# Editing an antibody Fv against ferrous iron transport protein A

Target, ferrous iron transport protein A from Rhodobacterales: MMNARQMPLAFAPEEARLAVTGLAGCKEMQKRLSEMGLHVGGEVKVIRGCVTGPLLLAVGKSRLALGQEMSRKIFVTPLQDR

Starting Fv (chains H: and L:, each numbered sequentially; target residues carry no prefix): VH: QVQLVQSGAEVKKPGASVKVSCKGSGYNFDYYGTHWVRQAPGQRLEWIGEIHSFFLTARYNQKFKGRVTLTVDISASTAYMELSSLRSEDTAVYYCARFYFYSLSMAIWGQGTLVTVSS VL: DVVMTQSPLSLPVTPGEPASISCRSSQSLQFSYGVYTPNWYLQKPGQSPQLLIYGVSNRDSGVPDRFSGSGSGTDFTLKISRVEAEDVGVYYCMQRVKKLRTFGQGTKVEIK

The two are predicted to dock like this:
Amino acid sequence: MMNARQMPLAFAPEEARLAVTGLAGCKEMQKRLSEMGLHVGGEVKVIRGCVTGPLLLAVGKSRLALGQEMSRKIFVTPLQDR
Amino acid sequence: QVQLVQSGAEVKKPGASVKVSCKGSGYNFDYYGTHWVRQAPGQRLEWIGEIHSFFLTARYNQKFKGRVTLTVDISASTAYMELSSLRSEDTAVYYCARFYFYSLSMAIWGQGTLVTVSS
Amino acid sequence: DVVMTQSPLSLPVTPGEPASISCRSSQSLQFSYGVYTPNWYLQKPGQSPQLLIYGVSNRDSGVPDRFSGSGSGTDFTLKISRVEAEDVGVYYCMQRVKKLRTFGQGTKVEIK
């Protein structure tokens, strides 16, 4: 099967509307992310990239703070404008 | 190992256009943004704009909006900056730089391309 | 637009002595999520700019620890604890507000 192009969340630009295409972390990490609203197929947006602190990700009305290791294990692709 | 190699110097007349290339190697070109910065003789660095290879989204300094177009050719790992309606004050060295959104930094720069606009 | 103002614009130095470069922004760079710029760049004579400091105070890989950055709000500083001959060139601070990037005027550091 042909896969859609995807990239680690850590490399995604701010303000782009993104769809989550995969989660590569352990099952415990995936469960915690799911409880915070982060699911494959869900829409997210990077609010602020990581410099010395966590990457901030908008997920619905919530905001998640993600470290570099975790943000490299979440895969995304752009959502098209409507 | 990671490097950006730019096209050679250009001499142009006022009103013409110039297109500068920036070829990246040694990294996954898709994952990074390419920024363009210029420096007129004796002047400060001036940010022109940015484009992300994967998202194909560009953002421009309003000073150049309408005259600059940023594009990428992913298969060639090459970014392009085209500046139209050239004026003498566009004479500058034009740099490309790889931008890493995670750290918000431009650590890898091309060698620069001198564009001279003279009547 | 955000204006970045550097001082001094010219900084003659004696090797072995400290140097300090100031960068002031016309708008606060403090956000609710922290401070993410300025970045500091050095352009040595005849070369492309090189990154020294990102995110106010983080040294880029390979940058000697004699370079340090600090500041908050609108006022930021790059310090060189002991200037060496290879440190000559023009130093630029660069900021990002509302995704626009603006460089300061540059500070030319040269040996007395």
């Amino acid at each position: 099967m042909m896969n859609a192009r995807q990239m680690p969340l850590a490399f995604a630009p701010e303000e782009a509307r993104l769809a989550v295409t995969g989660l590569a972390g352990c099952k415990e990490m995936q469960k915690r992310l799911s409880e915070m609203g982060l699911h494959v197929g869900g829409e997210v947006k990077v609010i602020r990239g990581c410099v010395t602190g966590p990457l901030l990700l908008a997920v619905g009305k919530s905001r998640l703070a993600l470290g570099q290791e975790m943000s490299r294990k979440i895969f995304v692709t752009p959502l098209q404008d409507r | 190992q990671v490097q950006l190699v730019q096209s050679g110097a250009e001499v142009k007349k006022p009103g013409a256009s110039v297109k500068v290339s920036c070829k990246g190697s040694g990294y996954n070109f898709d994952y990074y943004g390419t920024h363009w910065v210029r420096q007129a003789p004796g002047q400060r660095l001036e940010w022109i704009g940015e484009i992300h290879s994967f998202f194909l989204t560009a953002r421009y300094n309003q000073k150049f909006k309408g005259r600059v177009t940023l594009t990428v050719d992913i298969s060639a790992s090459t970014a392009y900056m085209e500046l139209s309606s050239l004026r003498s004050e566009d004479t500058a060295v034009y740099y490309c730089a790889r931008f890493y959104f995670y750290s918000l930094s431009m650590a890898i720069w091309g060698q620069g391309t001198l564009v001279t606009v003279s009547s | 637009d955000v204006v970045m103002t550097q001082s001094p614009l010219s900084l003659p130095v004696t090797p072995g002595e400290p140097a300090s470069i100031s960068c002031r922004s016309s708008q606060s760079l403090q956000f609710s999520y922290g401070v993410y710029t300025p970045n500091w760049y050095l352009q040595k004579p005849g070369q492309s700019p090189q990154l020294l400091i990102y995110g106010v105070s983080n040294r880029d890989s390979g940058v000697p620890d004699r370079f340090s950055g600090s500041g908050s709000g609108t006022d930021f500083t790059l310090k060189i604890s002991r200037v060496e001959a290879e440190d000559v060139g023009v130093y630029y601070c660069m900021q990002r507000v509302k995704k626009l990037r603006t460089f300061g005027q540059g500070t030319k550091v040269e040996i007395k």

All structures and effects on binding below were computed predictions, not measurements.

## H:p.Phe101Arg

Predicted binding was essentially unaffected by H:p.Phe101Arg. In CDR-H3, the phenylalanine had rested against target Ala12 and Pro13, whereas arginine hydrogen-bonded to the Ala12 backbone. Trading nonpolar contact for a polar bond apparently came out even, and the starting design remained the parent, the base for further edits.

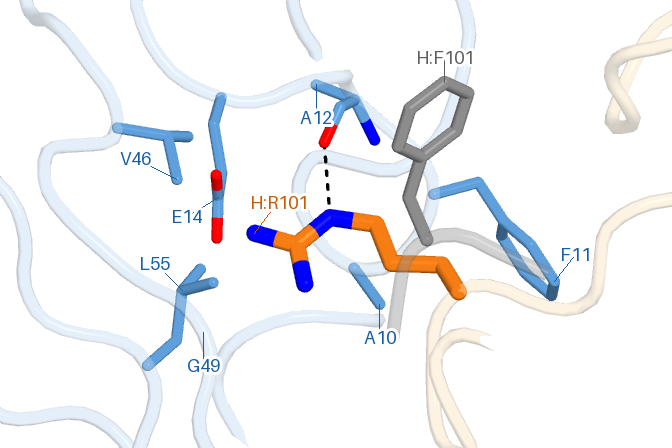
H:p.Phe101Arg near target Ala10, Phe11 and Ala12, with the old side chain gray, the new one orange and the target blue. Dashes in these pictures mark polar contacts in a single prediction; the text counts only contacts that most of the models share.

## H:p.Tyr32Glu, L:p.Tyr33Phe, L:p.Arg96Ser

Prediction placed this variant below the parent, and it was dropped. Previously, H:Tyr32 had touched target Phe11, L:Tyr33 had met Leu56 and hydrogen-bonded to Arg63, and L:Arg96 had formed a salt bridge with Glu14. The edits removed a ring, a hydroxyl and a positive charge, but no reliable pose emerged to show which loss mattered.

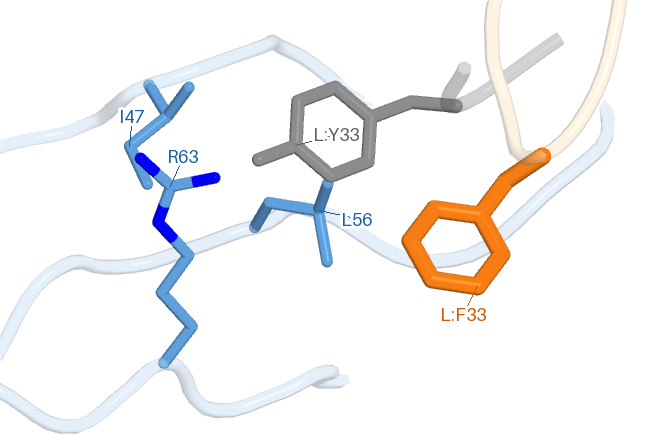
L:p.Tyr33Phe laid onto the parent's pose, near target Leu56 and Arg63.

## H:p.Phe54Tyr, L:p.Gly55Ala, L:p.Asn58Asp

With these edits in place, the binder was expected to bind worse, so the parent stayed. H:Phe54 had lain against target Arg5, Gln6, Met7 and Pro78, while both CDR-L2 residues only grazed Val51. Burying a new hydroxyl can be costly, but the variant's placement was too uncertain to confirm that explanation.

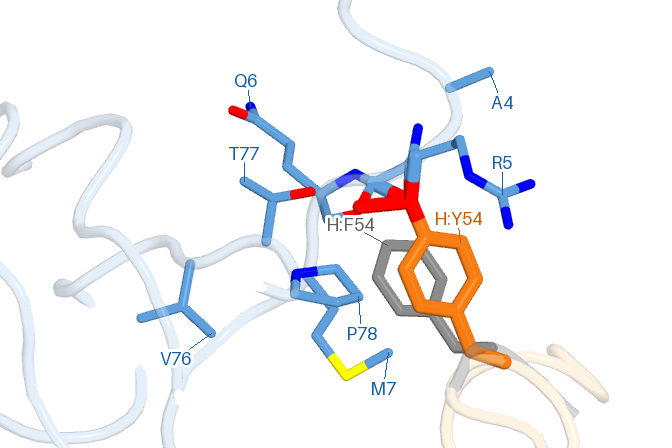
H:p.Phe54Tyr near target Arg5, Met7 and Pro78.

## H:p.Phe55Val, H:p.Phe101Arg, H:p.Tyr102Leu

With these three edits, the modelled binder appeared to bind more tightly, and it became the parent. H:Val55 kept target Pro13 and Pro78 from phenylalanine's broader footprint. H:Leu102 kept Ala10 but gave up tyrosine's contacts with Cys50 and Gln68, and H:Arg101 hydrogen-bonded to the backbones of both Ala10 and Ala12.

Arginine alone had been neutral, so smaller neighbours may have helped it settle against the target. No single edit could take the credit.

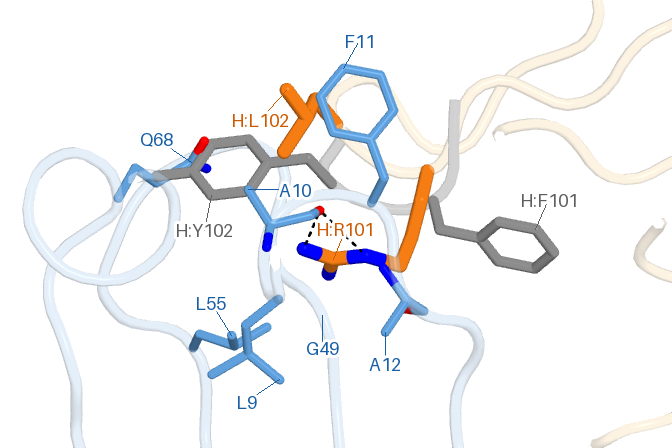
H:p.Tyr102Leu and H:p.Phe101Arg near target Ala10, Ala12 and Gln68.

## H:p.His52Asp, H:p.Arg101Trp, L:p.Tyr54Leu

Edited this way, the binder was predicted to bind far less strongly and was set aside. H:His52 had contacted target Met7 and Pro13, H:Arg101 the Ala10 and Ala12 backbones, and framework L:Tyr54 Val51. No dependable pose resulted. Plausibly, aspartate suited the nonpolar patch poorly, and tryptophan could not reproduce arginine's hydrogen bonds.

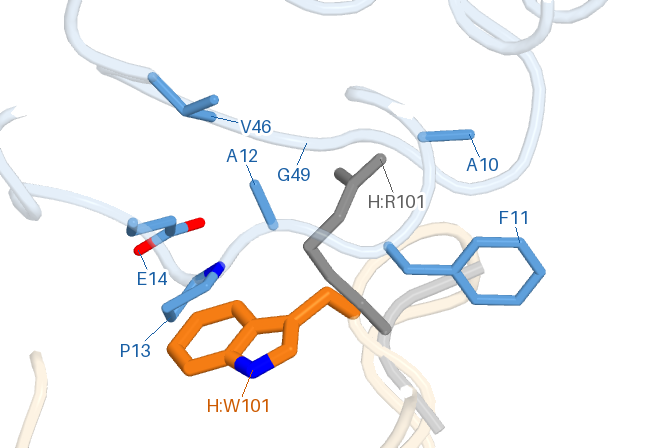
H:p.Arg101Trp near target Ala10, Phe11 and Ala12.

## H:p.Asp30Glu, H:p.Tyr31Trp, H:p.Gly33Ser

The computed call for these CDR-H1 edits was improved binding, and all were carried forward. H:Glu30 preserved the salt bridge to target Arg5. H:Trp31 covered Met7, Pro8 and Phe11 as tyrosine had, and added a hydrogen bond to the Gln6 backbone. Position H:33 made no lasting contact before or after.

An indole offers both a broad face and a hydrogen-bond donor, which may explain the gain, although that edit was never isolated.

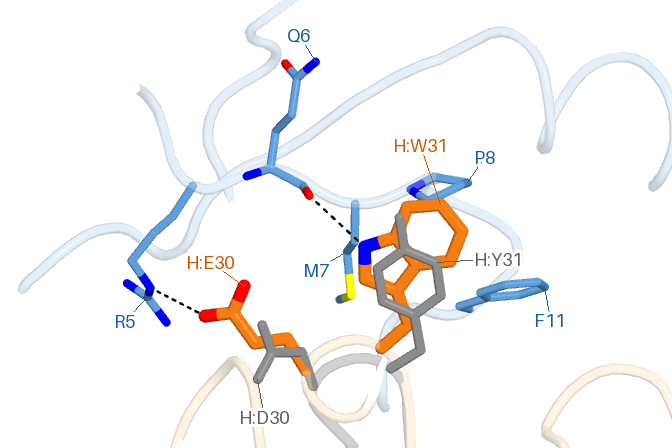
H:p.Tyr31Trp and H:p.Asp30Glu near target Arg5, Gln6 and Pro8.

## H:p.Val55Tyr, H:p.Arg101Leu, L:p.Tyr33Phe

Predicted binding suffered greatly under these edits, and none was kept. H:Val55 had fitted against target Pro13, Ala16 and Pro78, and L:Tyr33 against Arg48, Cys50 and Pro54. Leucine could not replace the bond from H:Arg101 to the Ala10 backbone, and H:Tyr55 may have crowded its site, but the variant could not be placed confidently.

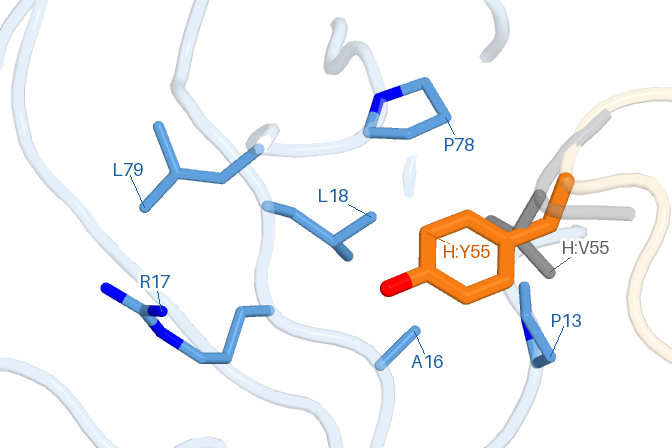
H:p.Val55Tyr near target Pro13, Ala16 and Pro78.

## H:p.Val55Ala, L:p.Tyr36Asn, L:p.Arg96Asp

Modelling put this variant about level with the parent, which was retained. H:Ala55 reached only target Pro13, and L:Asp96 lost the Glu14 salt bridge. L:Asn36 exchanged tyrosine's packing along Arg48 to Cys50 for hydrogen bonds to the Gly49 and Val51 backbones. Either gains offset losses, or these contacts contributed little.

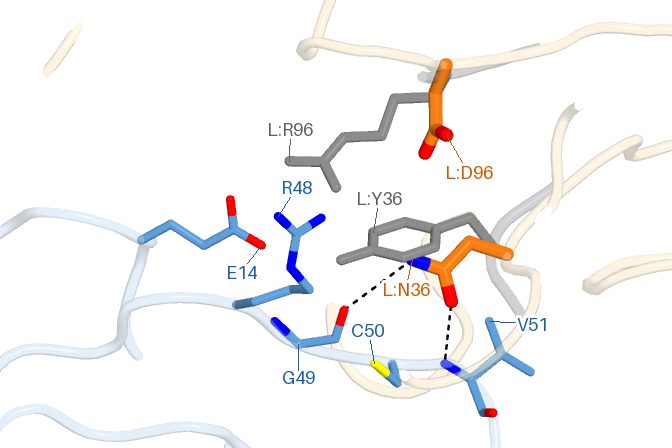
L:p.Tyr36Asn and L:p.Arg96Asp near target Glu14, Gly49 and Val51.

## H:p.Glu30His, H:p.Trp31Lys, H:p.Phe54Asp

Carrying these edits, the binder was expected to bind far worse and was discarded. The old residues had together held target Arg5 through Pro8, using a salt bridge, hydrogen bonds and aromatic packing. No trustworthy pose remained. Charged groups are costly to strip of water, so lysine and aspartate probably made poor partners for the surface around Met7.

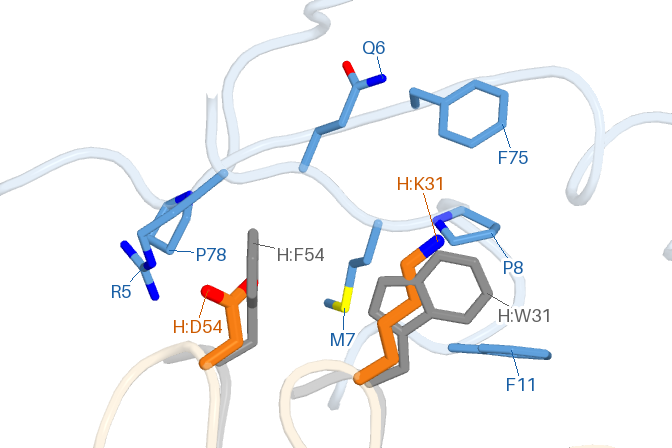
H:p.Phe54Asp and H:p.Trp31Lys laid onto the parent's pose, near target Met7, Pro8 and Pro78.

## H:p.Ser53Trp, H:p.Ser103Phe, L:p.Tyr36Leu

With these edits, predicted binding appeared less tight, and the parent stood. The added rings found little to hold: H:Trp53 had no stable partner, and H:Phe103 merely brushed target Val51, as serine had. L:Leu36 kept Cys50 but lost Arg48 and Gly49. The bond from H:Trp31 to Gln6 also disappeared, suggesting that the edits disturbed neighbouring contacts.

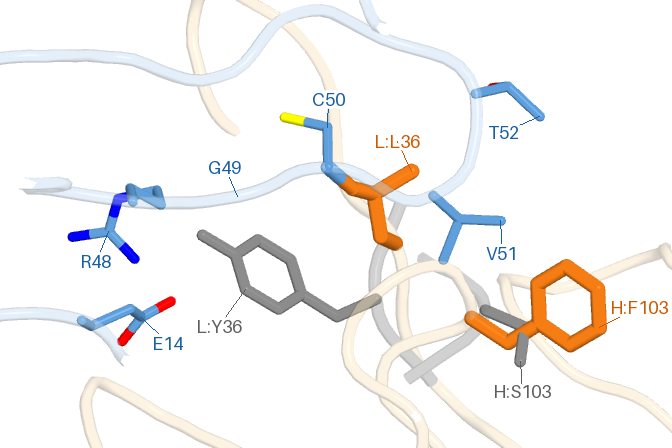
L:p.Tyr36Leu and H:p.Ser103Phe near target Arg48, Cys50 and Val51.

## L:p.Tyr33Trp

Edited by L:p.Tyr33Trp, the binder was predicted to bind about as strongly, and the edit was not adopted. The larger CDR-L1 ring retained target Arg48 but lost Cys50 and Pro54, while H:Arg101 lost its bond to Ala10. The contacts did not explain why these losses cost so little.

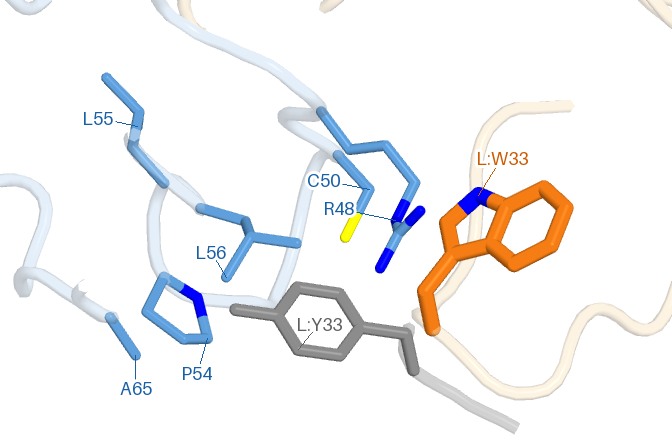
L:p.Tyr33Trp near target Arg48, Cys50 and Pro54.

## H:p.Phe54Leu

For H:p.Phe54Leu, the computed verdict was improved binding, making this variant the parent. In CDR-H2, leucine still met target Arg5, Gln6, Met7 and Pro78, though the Thr77 contact and a backbone hydrogen bond to Arg5 were gone. Framework H:Ile74 now reached Arg5. This lone edit earned the credit, perhaps because a smaller nonpolar side chain let the heavy chain sit closer.

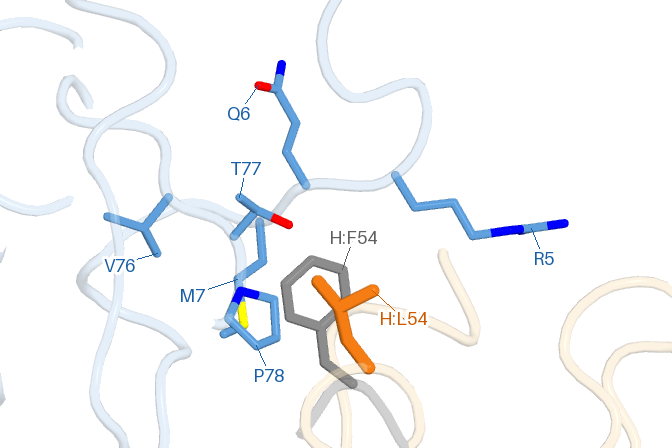
H:p.Phe54Leu near target Arg5, Met7 and Pro78.

## H:p.Tyr32Gln, H:p.Arg101Ile, L:p.Ser32Leu

The prediction placed this variant far below the parent, and it was rejected. H:Gln32 and H:Ile101 both still touched target Phe11, and position L:32 still lacked a steady partner. However, arginine's bonds to the Ala10 and Ala12 backbones vanished, H:Leu102 left Ala10, and L:Tyr54 left Val51. Loss of the CDR-H3 anchor was a likely contributor.

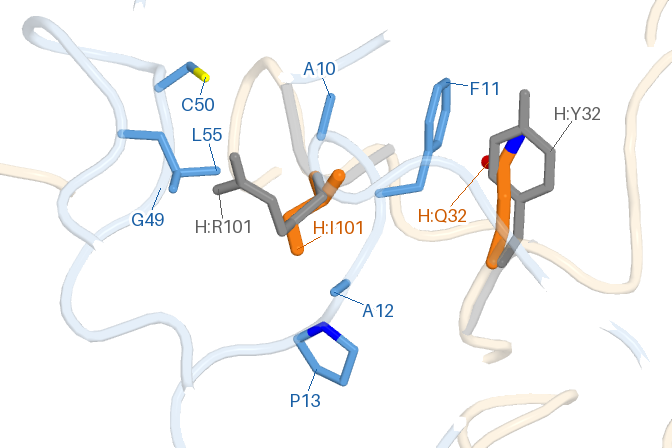
H:p.Arg101Ile and H:p.Tyr32Gln near target Ala10, Phe11 and Ala12.

## H:p.Tyr32Phe, H:p.Leu56Gly, L:p.Val35Asp

With these edits in place, expected binding was about the same, leaving the parent unchanged. H:Phe32 preserved the contact with target Phe11, suggesting that the tyrosine hydroxyl was dispensable. Position H:56 stayed unengaged, and L:Asp35 only skimmed Val51. A new salt bridge between L:Lys99 and Glu14 came with no net benefit.

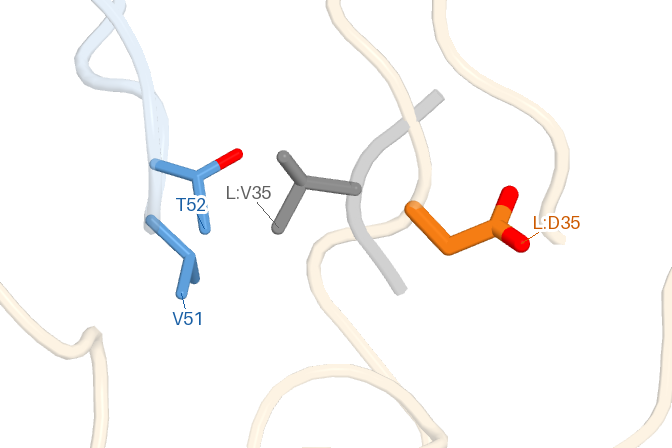
L:p.Val35Asp near target Val51 and Thr52.

## H:p.Tyr100Asn, H:p.Leu104Ser, L:p.Val35Asp

This modelled variant appeared to bind about as tightly and was not carried forward. H:Asn100 lost tyrosine's contact with target Phe11, H:Ser104 scarcely reached Val51, and L:Asp35 approached the like-charged Glu14. New packing, by H:Arg101 on Ala12 and L:Tyr33 on Arg48 and Leu56, may have compensated.

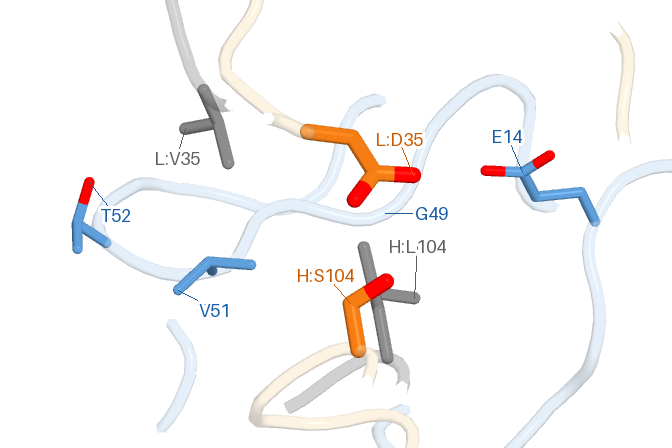
L:p.Val35Asp and H:p.Leu104Ser near target Glu14 and Val51.

## H:p.Tyr32Lys

After H:p.Tyr32Lys, the binder was predicted to bind less strongly, so tyrosine stayed. Lysine still lay against target Phe11, but H:Val55 lost Pro78, and added light-chain contacts did not make up the difference. A flexible, charged side chain seemed a poorer partner here than an aromatic ring.

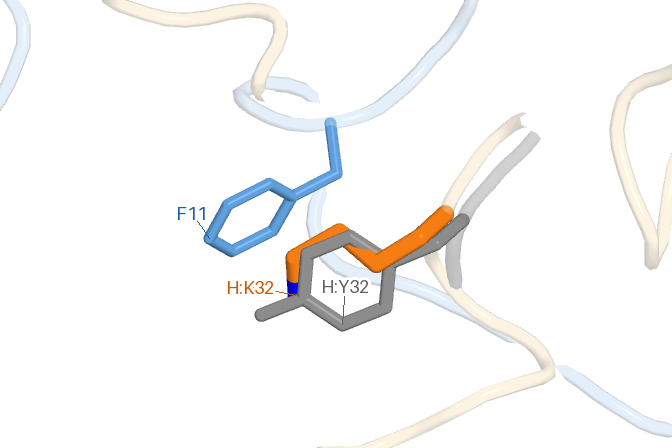
H:p.Tyr32Lys beside target Phe11.

## H:p.Glu30Tyr, H:p.Val55Met, H:p.Arg101Trp

The computed call for these edits was greatly weakened binding, and the parent was kept. H:Tyr30 gained contacts from target Ala4 to Gln6, and H:Met55 extended valine's reach to Met7 and Leu18. H:Trp101 retained Phe11 but lost the bonds to Ala10 and Ala12. Wider contact elsewhere apparently could not replace them.

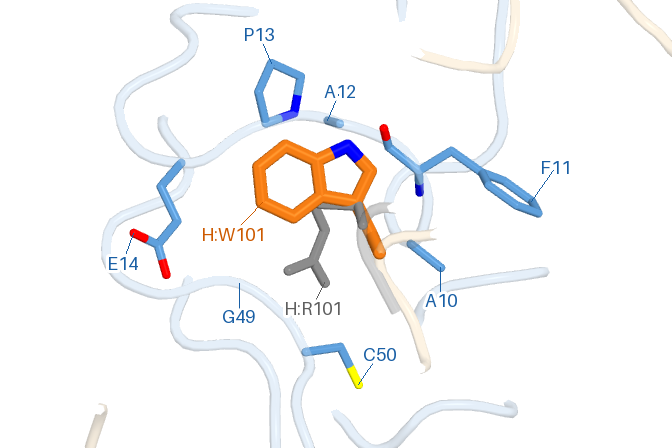
H:p.Arg101Trp near target Ala10, Phe11 and Ala12.

## The resulting design

The best design overall was the parent established by H:p.Phe54Leu. It also carried H:p.Asp30Glu, H:p.Tyr31Trp, H:p.Gly33Ser, H:p.Phe55Val, H:p.Phe101Arg and H:p.Tyr102Leu. Its predicted binding was far better than the starting design's, with moderate confidence in the interface.

Final sequence: VH: QVQLVQSGAEVKKPGASVKVSCKGSGYNFEWYSTHWVRQAPGQRLEWIGEIHSLVLTARYNQKFKGRVTLTVDISASTAYMELSSLRSEDTAVYYCARFYRLSLSMAIWGQGTLVTVSS VL: DVVMTQSPLSLPVTPGEPASISCRSSQSLQFSYGVYTPNWYLQKPGQSPQLLIYGVSNRDSGVPDRFSGSGSGTDFTLKISRVEAEDVGVYYCMQRVKKLRTFGQGTKVEIK

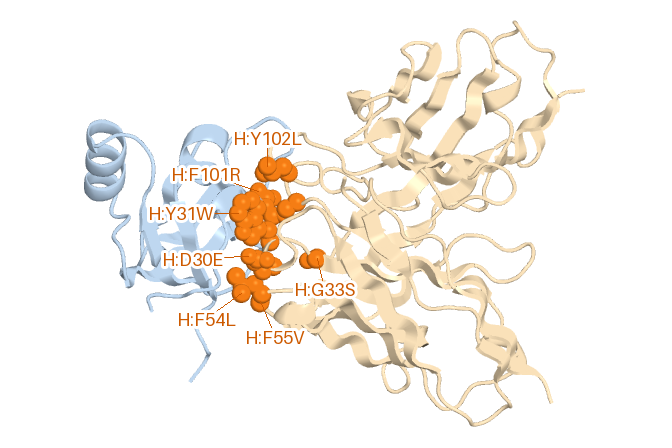
The final complex, with the target pale blue, the binder pale orange and side chains that differ from the start as orange spheres.

## What the predictions favored

The heavy chain carried most of the interface, along target Arg5 to Pro13 and at Pro78. The predictions favored leucine over phenylalanine at H:54 and an aromatic ring at H:32 against Phe11, both supported by single edits. Combined edits supported tryptophan at H:31 and compact nonpolar residues at H:55 and H:102, with H:His52 retained against Met7 and Pro13.

In that setting they also favored H:Arg101, donating hydrogen bonds to the target backbone. Arginine had only matched phenylalanine at first, but every later variant replacing it fared far worse, always alongside other edits. The light chain seemed more tolerant, even of losing its Glu14 salt bridge.

The changes to avoid appeared to be charges at H:31, H:32, H:52 or H:54, hydrophobic replacements for the established H:Arg101, and added bulk where no target surface was there to meet it.